The target was the RNase H type-2 domain of ribonuclease HIII from Bacillus velezensis.

Target sequence: MSVIGSDEVGTGDYFGPITVACAYADKTKLSLMKELGVKDSKDLKDPQIIEIAKLLIKTIPYSLLVLKNEKYNQMQEKGMSQGKMKALLHNQAISNLLRKMNGVKPEAILIDQFAEPGIYFKHLSGRDIVKEKTFFSTKAESIHLSVAAASIIARYSFLIEMDKLSREAGMTIPKGAGPHVDEAAAKLIINKGEGALRTFTKLHFANTQKAKRLVER

Starting nanobody, numbered sequentially rather than by an antibody scheme: EVQLVESGGGLVQPGGSLTLSCAASGSTFSDYTMAWYRQAPGKKRELVAEITTNDIPYYMDSVKGRFTISRDNAKNSVYLQMNSLRAEDTAVYYCAAFDQDIDSNDAEHWGQGTLVTVSS

Here is the predicted structure of the unmutated complex.
Amino acid sequence: MSVIGSDEVGTGDYFGPITVACAYADKTKLSLMKELGVKDSKDLKDPQIIEIAKLLIKTIPYSLLVLKNEKYNQMQEKGMSQGKMKALLHNQAISNLLRKMNGVKPEAILIDQFAEPGIYFKHLSGRDIVKEKTFFSTKAESIHLSVAAASIIARYSFLIEMDKLSREAGMTIPKGAGPHVDEAAAKLIINKGEGALRTFTKLHFANTQKAKRLVER
Amino acid sequence: EVQLVESGGGLVQPGGSLTLSCAASGSTFSDYTMAWYRQAPGKKRELVAEITTNDIPYYMDSVKGRFTISRDNAKNSVYLQMNSLRAEDTAVYYCAAFDQDIDSNDAEHWGQGTLVTVSS
């Protein structure tokens, strides 16, 4: 079965972007993708993700969007939910990939489910929506390798951006949203000022206020 | 607002190499996915290669292994290294920039184009 799989990375991380990728795989590519090590991305460590993604981007058609922090914050401040951001990103990435494929049509489009399908489509009201043969599953990576490939590519892009942010900050920028992230953000504020958070972080997360309180102590 | 200016086009023999450059001015270059498109005589404009805001490239099958896209955010420039050129690569090559603001209606910008002719 030929499938476009789509997935996102970074929605729960205080630092860094949201990345969305979609990837096309048909029957002729499945053996090669397994040989490259494509599998559920949760079973892969960061060095494996990077190695596999570098080979994948040369092997299969894909599309990738990177929503960086300043743009994310602008959209959030205008009232846009993460759910709507994700729907817009998935739809645009899939549309871009279909155009790159020059009339080759997948038998299905499978999106890693982050919202009820009705809500996903409601977010896209007023847009050119890719809806034909589009399906959703919370276990999409186990259904088709194209979703696993998309996950790997999106995570690779996320890791690249985190590394760039770390170099810019002069310190390791952590993943996640736990207390260690609050401490890293406080250190960033001390080193670069409070205004730096706009380009490094998703400002509306509770971590922003926790970090500010740490600096005041 | 982005303004894009291509350069580096010219006449080259089959098997030869050429480097196209695109200089961007105006808005922040680093916020755009950059791309090269081409339009051969009598044909529609088609994607050649693109590169994301975090330097991940994509190539159409017709140019994979022969062309390399790169960007230099410090110089607000994108490049297309074209090797092993063929007659069918003859086209006007356009630099394009796509804003990743998915909430905006029109987030694309185009250069005026640079002609590449591959001929003996």
């Amino acid at each position: 079965m030929s499938v476009i799989g789509s997935d996102e990375v970074g929605t729960g991380d205080y630092f860094g972007p949201i990345t969305v990728a979609c990837a096309y795989a048909d029957k002729t590519k499945l053996s090669l993708m397994k040989e490259l090590g494509v599998k559920d991305s949760k079973d892969l460590k960061d060095p494996q993700i990077i190695e596999i993604a570098k080979l994948l981007i040369k092997t299969i058609p894909y599309s990738l969007l990177v929503l960086k922090n300043e743009k994310y914050n602008q959209m959030q401040e205008k009232g846009m939910s993460q759910g709507k951001m994700k729907a817009l990103l998935h739809n645009q990435a899939i549309s871009n990939l279909l155009r790159k494929m020059n009339g080759v049509k997948p038998e299905a489009i499978l999106i890693d489910q982050f919202a009820e399908p009705g809500i996903y489509f409601k977010h896209l009201s007023g847009r050119d929506i890719v809806k034909e043969k589009t399906f959703f599953s919370t276990k999409a990576e186990s259904i088709h390798l194209s979703v696993a490939a998309a996950s790997i590519i999106a995570r690779y892009s996320f890791l690249i951006e985190m590394d760039k942010l770390s170099r810019e900050a002069g310190m390791t920028i952590p993943k996640g949203a736990g207390p260690h992230v609050d401490e890293a953000a406080a250190k960033l504020i001390i080193n670069k000022g409070e205004g730096a958070l706009r380009t490094f972080t998703k400002l509306h997360f509770a971590n922003t206020q926790k970090a500010k309180r740490l600096v005041e102590r | 607002e982005v303004q894009l200016v291509e350069s580096g086009g010219g006449l080259v023999q089959p098997g030869g190499s050429l480097t196209l450059s695109c200089a961007a001015s105006g808005s922040t270059f680093s916020d755009y996915t950059m791309a090269w498109y081409r339009q051969a005589p009598g044909k529609k404009r088609e994607l050649v290669a693109e590169i994301t805001t975090n330097d991940i490239p994509y190539y159409m099958d017709s140019v994979k292994g022969r062309f390399t896209i790169s960007r230099d955010n410090a110089k607000n420039s994108v490049y297309l290294q074209m090797n092993s050129l063929r007659a069918e690569d003859t086209a006007v090559y356009y630099c394009a920039a796509f804003d990743q603001d998915i909430d905006s209606n029109d987030a694309e910008h185009w250069g005026q184009g640079t002609l590449v002719t591959v001929s003996s």

All structures and outcomes described here were computed predictions, and binding was never measured.

## Round 1: position 54

Aspartate in place of Asn54, in the binder's CDR2, ranked far lower than the starting design. Asparagine had hydrogen-bonded to the side chain and backbone of target Ser157. Aspartate lost the backbone bond and brought a negative charge close to target Glu161, probably causing repulsion. Binder Asp55 also lost its salt bridge to target Lys164.

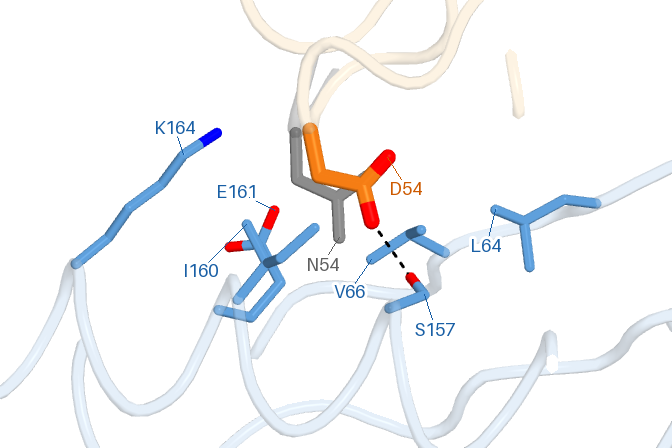
Aspartate (orange) in place of Asn54 (gray), with target residues including Ser157, Glu161 and Lys164 in blue. Here and below, any dashes link polar atoms that lie close in one sampled model; the text follows the consensus of the predictions, so the two can differ.

## Round 2: positions 100 and 106

With asparagine in place of Gln100 and tyrosine in place of Asp106, both in CDR3, the design ranked higher and became the parent sequence. Position 100 gave up a hydrogen bond to the backbone of target Val66. Where Asp106 had made no lasting contact, tyrosine lay against target Leu65, Gln92 and Asn96, hydrogen-bonding to the last. That added surface may have helped, but this round did not separate the substitutions.

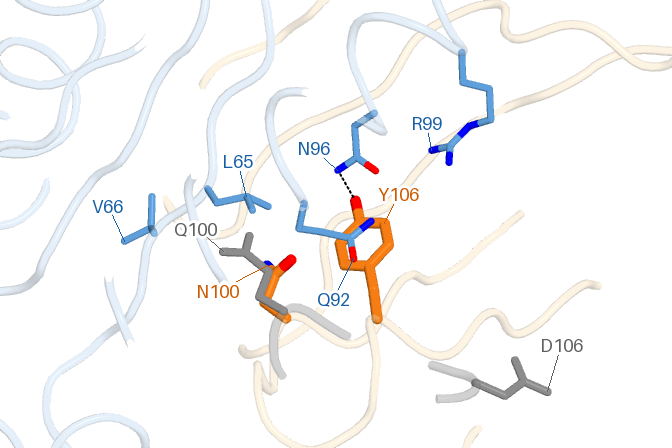
Asparagine in place of Gln100 and tyrosine in place of Asp106 near target Leu65, Gln92 and Asn96, with the old binder overlaid on the new pose.

## Round 3: positions 52 and 54

Valine in place of Thr52, together with phenylalanine in place of Asn54, ranked far below the parent sequence. In CDR2, valine only grazed target Leu64, where threonine had rested. Phenylalanine reached Leu64 but could not keep asparagine's hydrogen bonds to target Ser157. Losing that polar pairing was a plausible cost, although either substitution could have contributed.

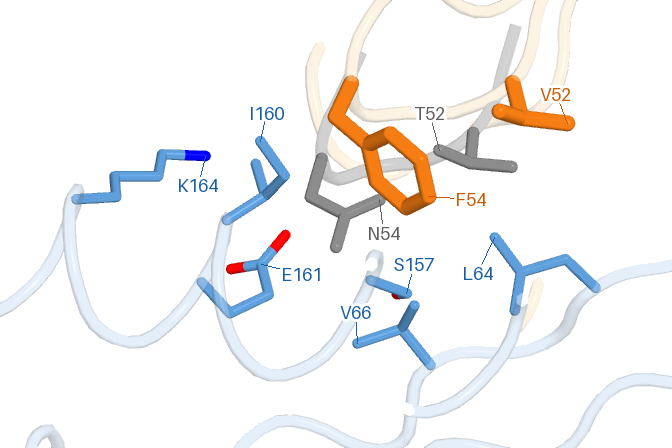
Valine in place of Thr52 and phenylalanine in place of Asn54, near target Leu64, Ser157 and Ile160.

## Round 4: position 52

Tyrosine in place of Thr52 ranked higher and was carried forward. The larger CDR2 side chain kept the contact with target Leu64, extended to target Tyr62 and hydrogen-bonded to target Lys100. A ring tipped with a hydroxyl seemed to suit this partly hydrophobic, partly polar patch. Nearby, binder Asn54 traded its bond to the backbone of target Ser157 for one to Glu161.

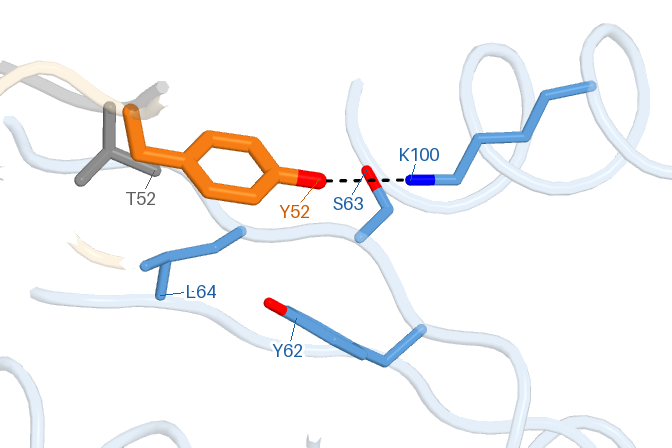
Tyrosine in place of Thr52, beside target Tyr62, Leu64 and Lys100.

## Round 5: position 107

The ranking was essentially unchanged by threonine in place of Ala107, and alanine stayed. Neither residue at this CDR3 position touched the target consistently, which probably explained the indifference.

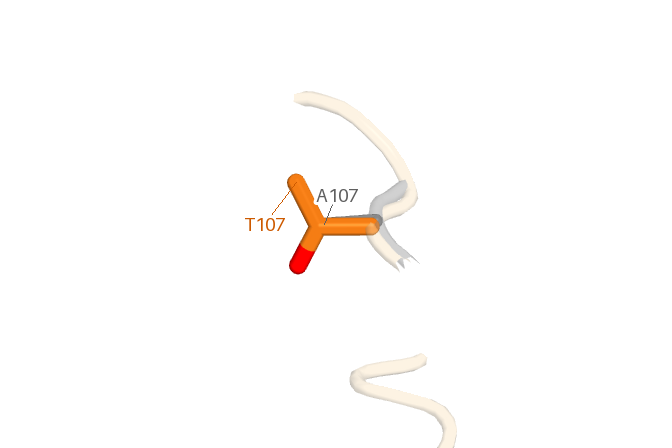
Threonine in place of Ala107, with no target residue near enough to draw.

## Round 6: position 106

Glycine in place of Tyr106 ranked lower. In the parent sequence, this CDR3 tyrosine now leaned on target Gln92 and Arg99 and hydrogen-bonded to the arginine. Glycine, having no side chain, kept none of this, suggesting that the ring supplied useful contact with that target helix.

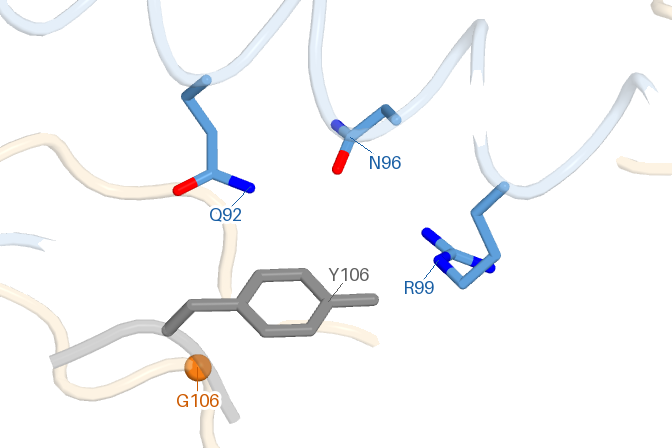
Glycine in place of Tyr106, facing target Gln92, Asn96 and Arg99.

## Round 7: position 105

Glycine in place of Asn105 ranked higher and entered the parent sequence. Asparagine had made no stable contact, and glycine merely brushed target Arg127. Elsewhere in CDR3, Ile102 gained contact with target Lys71, and Asp103 formed a backbone hydrogen bond to target Arg127. Glycine's flexibility may have let the loop settle more closely.

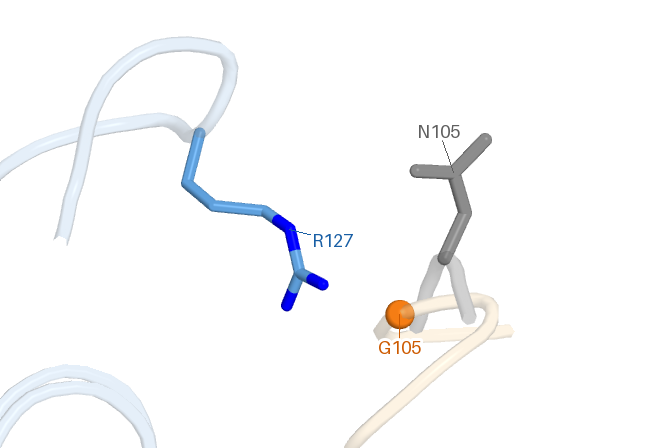
Glycine in place of Asn105, near target Arg127.

## Round 8: position 58

With leucine in place of Tyr58 in CDR2, the design ranked slightly lower. Tyrosine had spanned target Pro61, Tyr62 and Lys100, whereas leucine reached only Tyr62. The broader ring apparently offered a modest advantage, and it was retained.

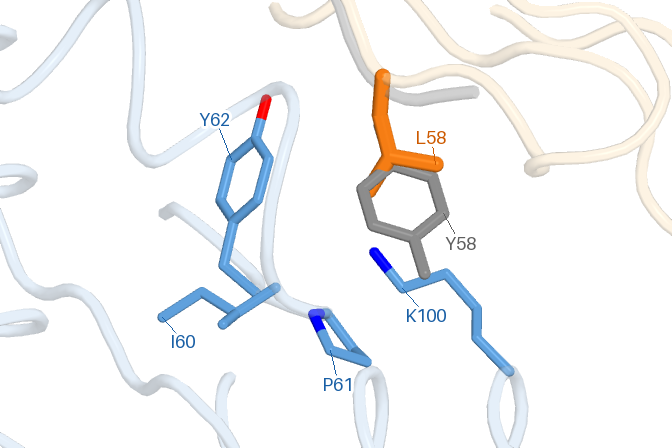
Leucine in place of Tyr58, beside target Pro61, Tyr62 and Lys100.

## Round 9: position 106

Serine in place of Tyr106 ranked slightly below the parent sequence. It hydrogen-bonded to target Gln92 but no longer engaged Arg99, and binder Ile102 lost contact with target Leu67, Lys71 and Met85. The new bond may have partly compensated for the missing ring.

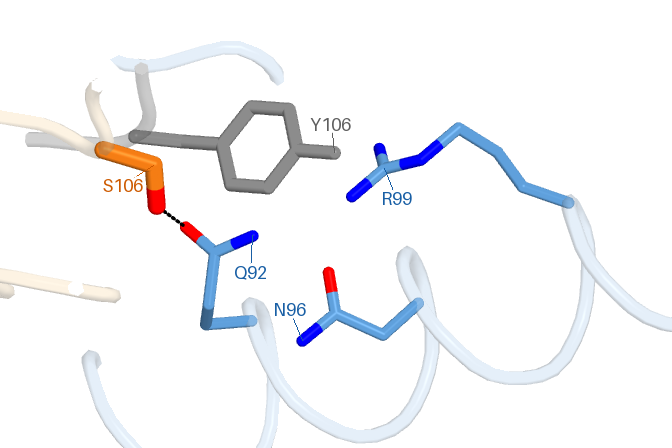
Serine in place of Tyr106, with target Gln92, Asn96 and Arg99.

## Round 10: positions 54 and 106

A variant with glutamine in place of both Asn54 and Tyr106 ranked lower. In CDR2, Gln54 still hydrogen-bonded to target Ser157 but only rested against Glu161, without asparagine's bond. In CDR3, Gln106 touched target Gln92 and bonded to Asn96 while losing Arg99. Either loss could have mattered.

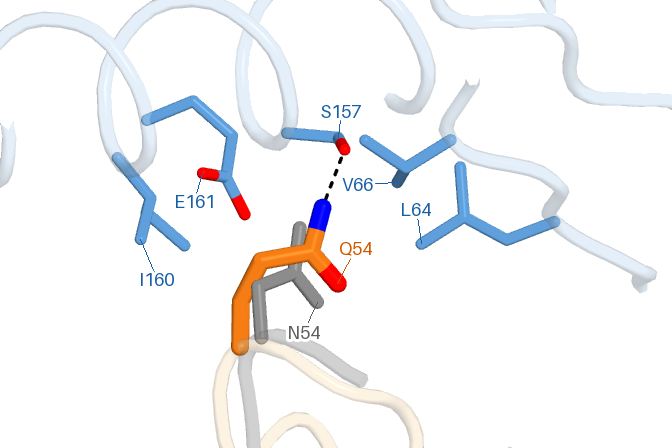
Glutamine in place of Asn54, near target Ser157, Ile160 and Glu161.

## Round 11: position 106

Arginine in place of Tyr106 ranked about level with the parent sequence and was not adopted. Like tyrosine, it lay along target Gln92 and Arg99, though its hydrogen bond went to Asn96. Its long reach and that bond may have offset the repulsion expected from target Arg99.

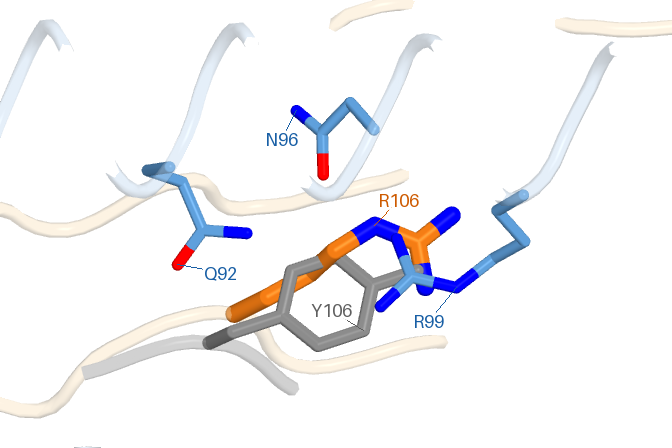
Arginine in place of Tyr106, alongside target Gln92, Asn96 and Arg99.

## Round 12: positions 100 and 106

Glutamine in place of Asn100, combined with threonine in place of Tyr106, ranked lower. Glutamine recovered its bond to the backbone of target Val66 but gave up asparagine's contacts with target Leu65, Gln92 and Asn96. Threonine kept only target Gln92. CDR3 seemed to hold this surface less well, though neither substitution could be blamed alone.

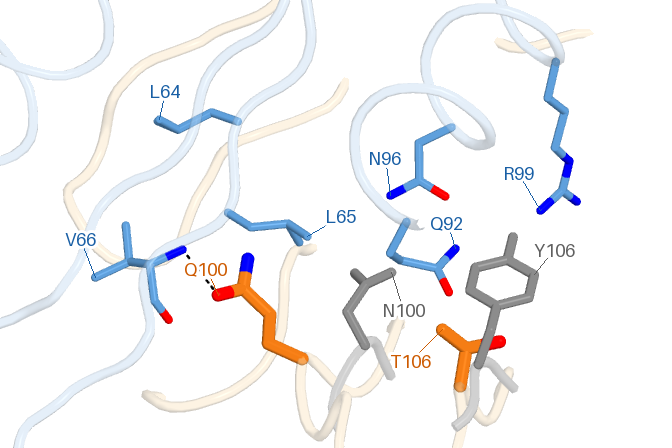
Glutamine in place of Asn100 and threonine in place of Tyr106, near target Val66, Gln92 and Asn96.

## Round 13: position 101

The design ranked lower with isoleucine in place of Asp101. In the parent sequence, this CDR3 aspartate formed a salt bridge with target Lys71. Isoleucine still touched the lysine but offered no opposite charge, and a new bridge to it from binder Asp99 apparently did not make up the difference.

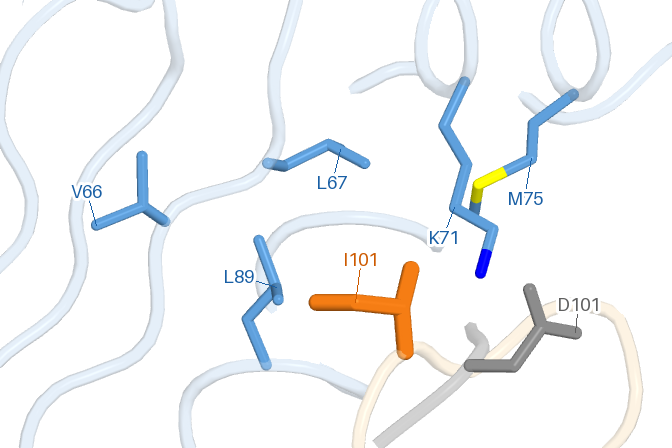
Isoleucine in place of Asp101, near target Leu67, Lys71 and Met75.

## Round 14: position 102

Aspartate in place of Ile102 ranked far lower. This CDR3 isoleucine had nestled among target Leu67, Lys71, Met75, Met80, Met85, Leu88 and Leu89, with a backbone hydrogen bond to Arg127. Aspartate was left with only a salt bridge to target Lys71. Burying a charge among leucines and methionines is costly, which probably kept it out of the pocket.

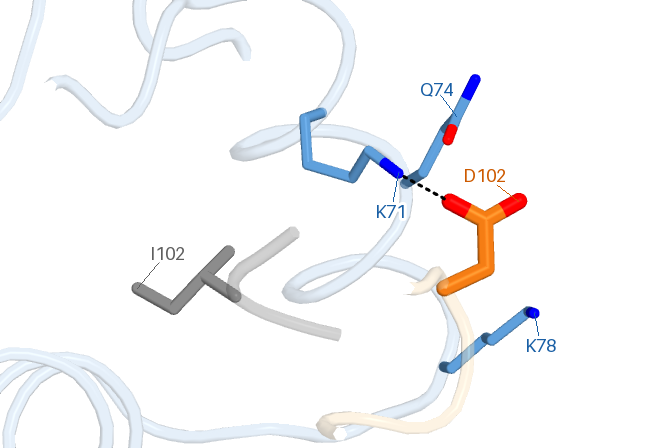
Aspartate in place of Ile102 near target Lys71, Gln74 and Lys78, with the old binder overlaid on the new pose.

## Round 15: position 98

Isoleucine in place of Phe98, in CDR3, ranked slightly higher and was kept. Neither side chain had a persistent partner on the target, so the contacts did not explain the small gain.

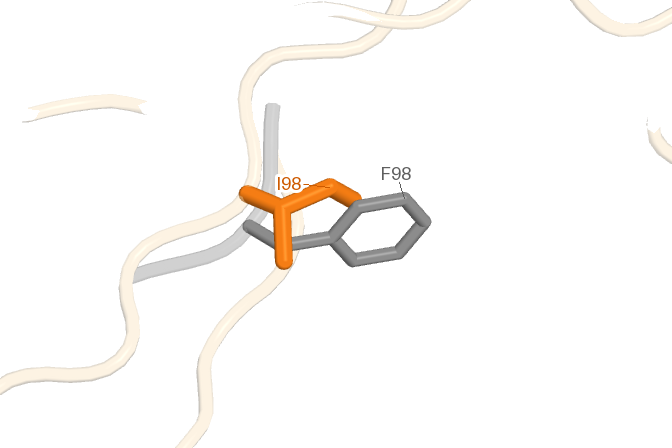
Isoleucine in place of Phe98, with no target residue close enough to show.

## Round 16: position 57

Methionine in place of Pro57 left the ranking about the same, so proline remained. Both made a hydrogen bond from the CDR2 backbone to target Tyr62, an interaction that seemed to depend little on the side chain.

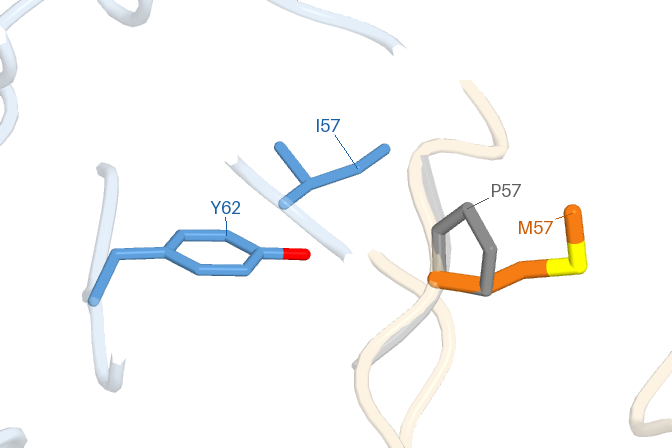
Methionine in place of Pro57, beside target Ile57 and Tyr62.

## The final design and what the predictions favored

The best design came from round 15 and ranked far higher than the start, with a confidently predicted interface. It carried tyrosine in place of Thr52, isoleucine in place of Phe98, asparagine in place of Gln100, glycine in place of Asn105 and tyrosine in place of Asp106.

Final sequence: EVQLVESGGGLVQPGGSLTLSCAASGSTFSDYTMAWYRQAPGKKRELVAEIYTNDIPYYMDSVKGRFTISRDNAKNSVYLQMNSLRAEDTAVYYCAAIDNDIDSGYAEHWGQGTLVTVSS

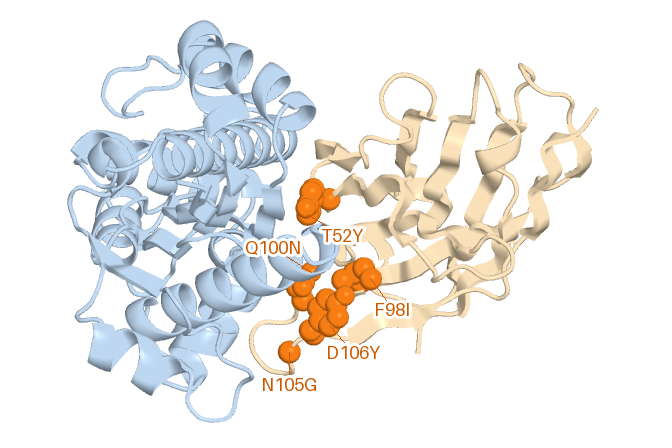
The final complex, with the target pale blue, the binder pale orange and the side chains that differ from the start as orange spheres.

In CDR2, the predictions favored tyrosines at 52 and 58, both reaching target Tyr62 and Lys100, and a compact, neutral asparagine at 54 to hydrogen-bond with target Ser157 and Glu161. Binder Ile56 sat against target Leu64, Tyr156 and Ile160, and binder Glu50 paired with target Lys100, although neither was varied.

In CDR3, they favored hydrophobic isoleucine at 102 for the target's leucine and methionine pocket, an acid at 101 opposite target Lys71, and flexible glycine at 105. Position 106 did best with tyrosine or arginine, which spanned target Gln92 and Arg99. Asparagine at 100 bonded to target Asn96 but was never tested alone.

The predictions argued most strongly against aspartate at binder positions 54 or 102, and against the hydrophobic pairing of valine at 52 with phenylalanine at 54. They also disfavored removing the charge at 101 or putting smaller side chains at 58 and 106.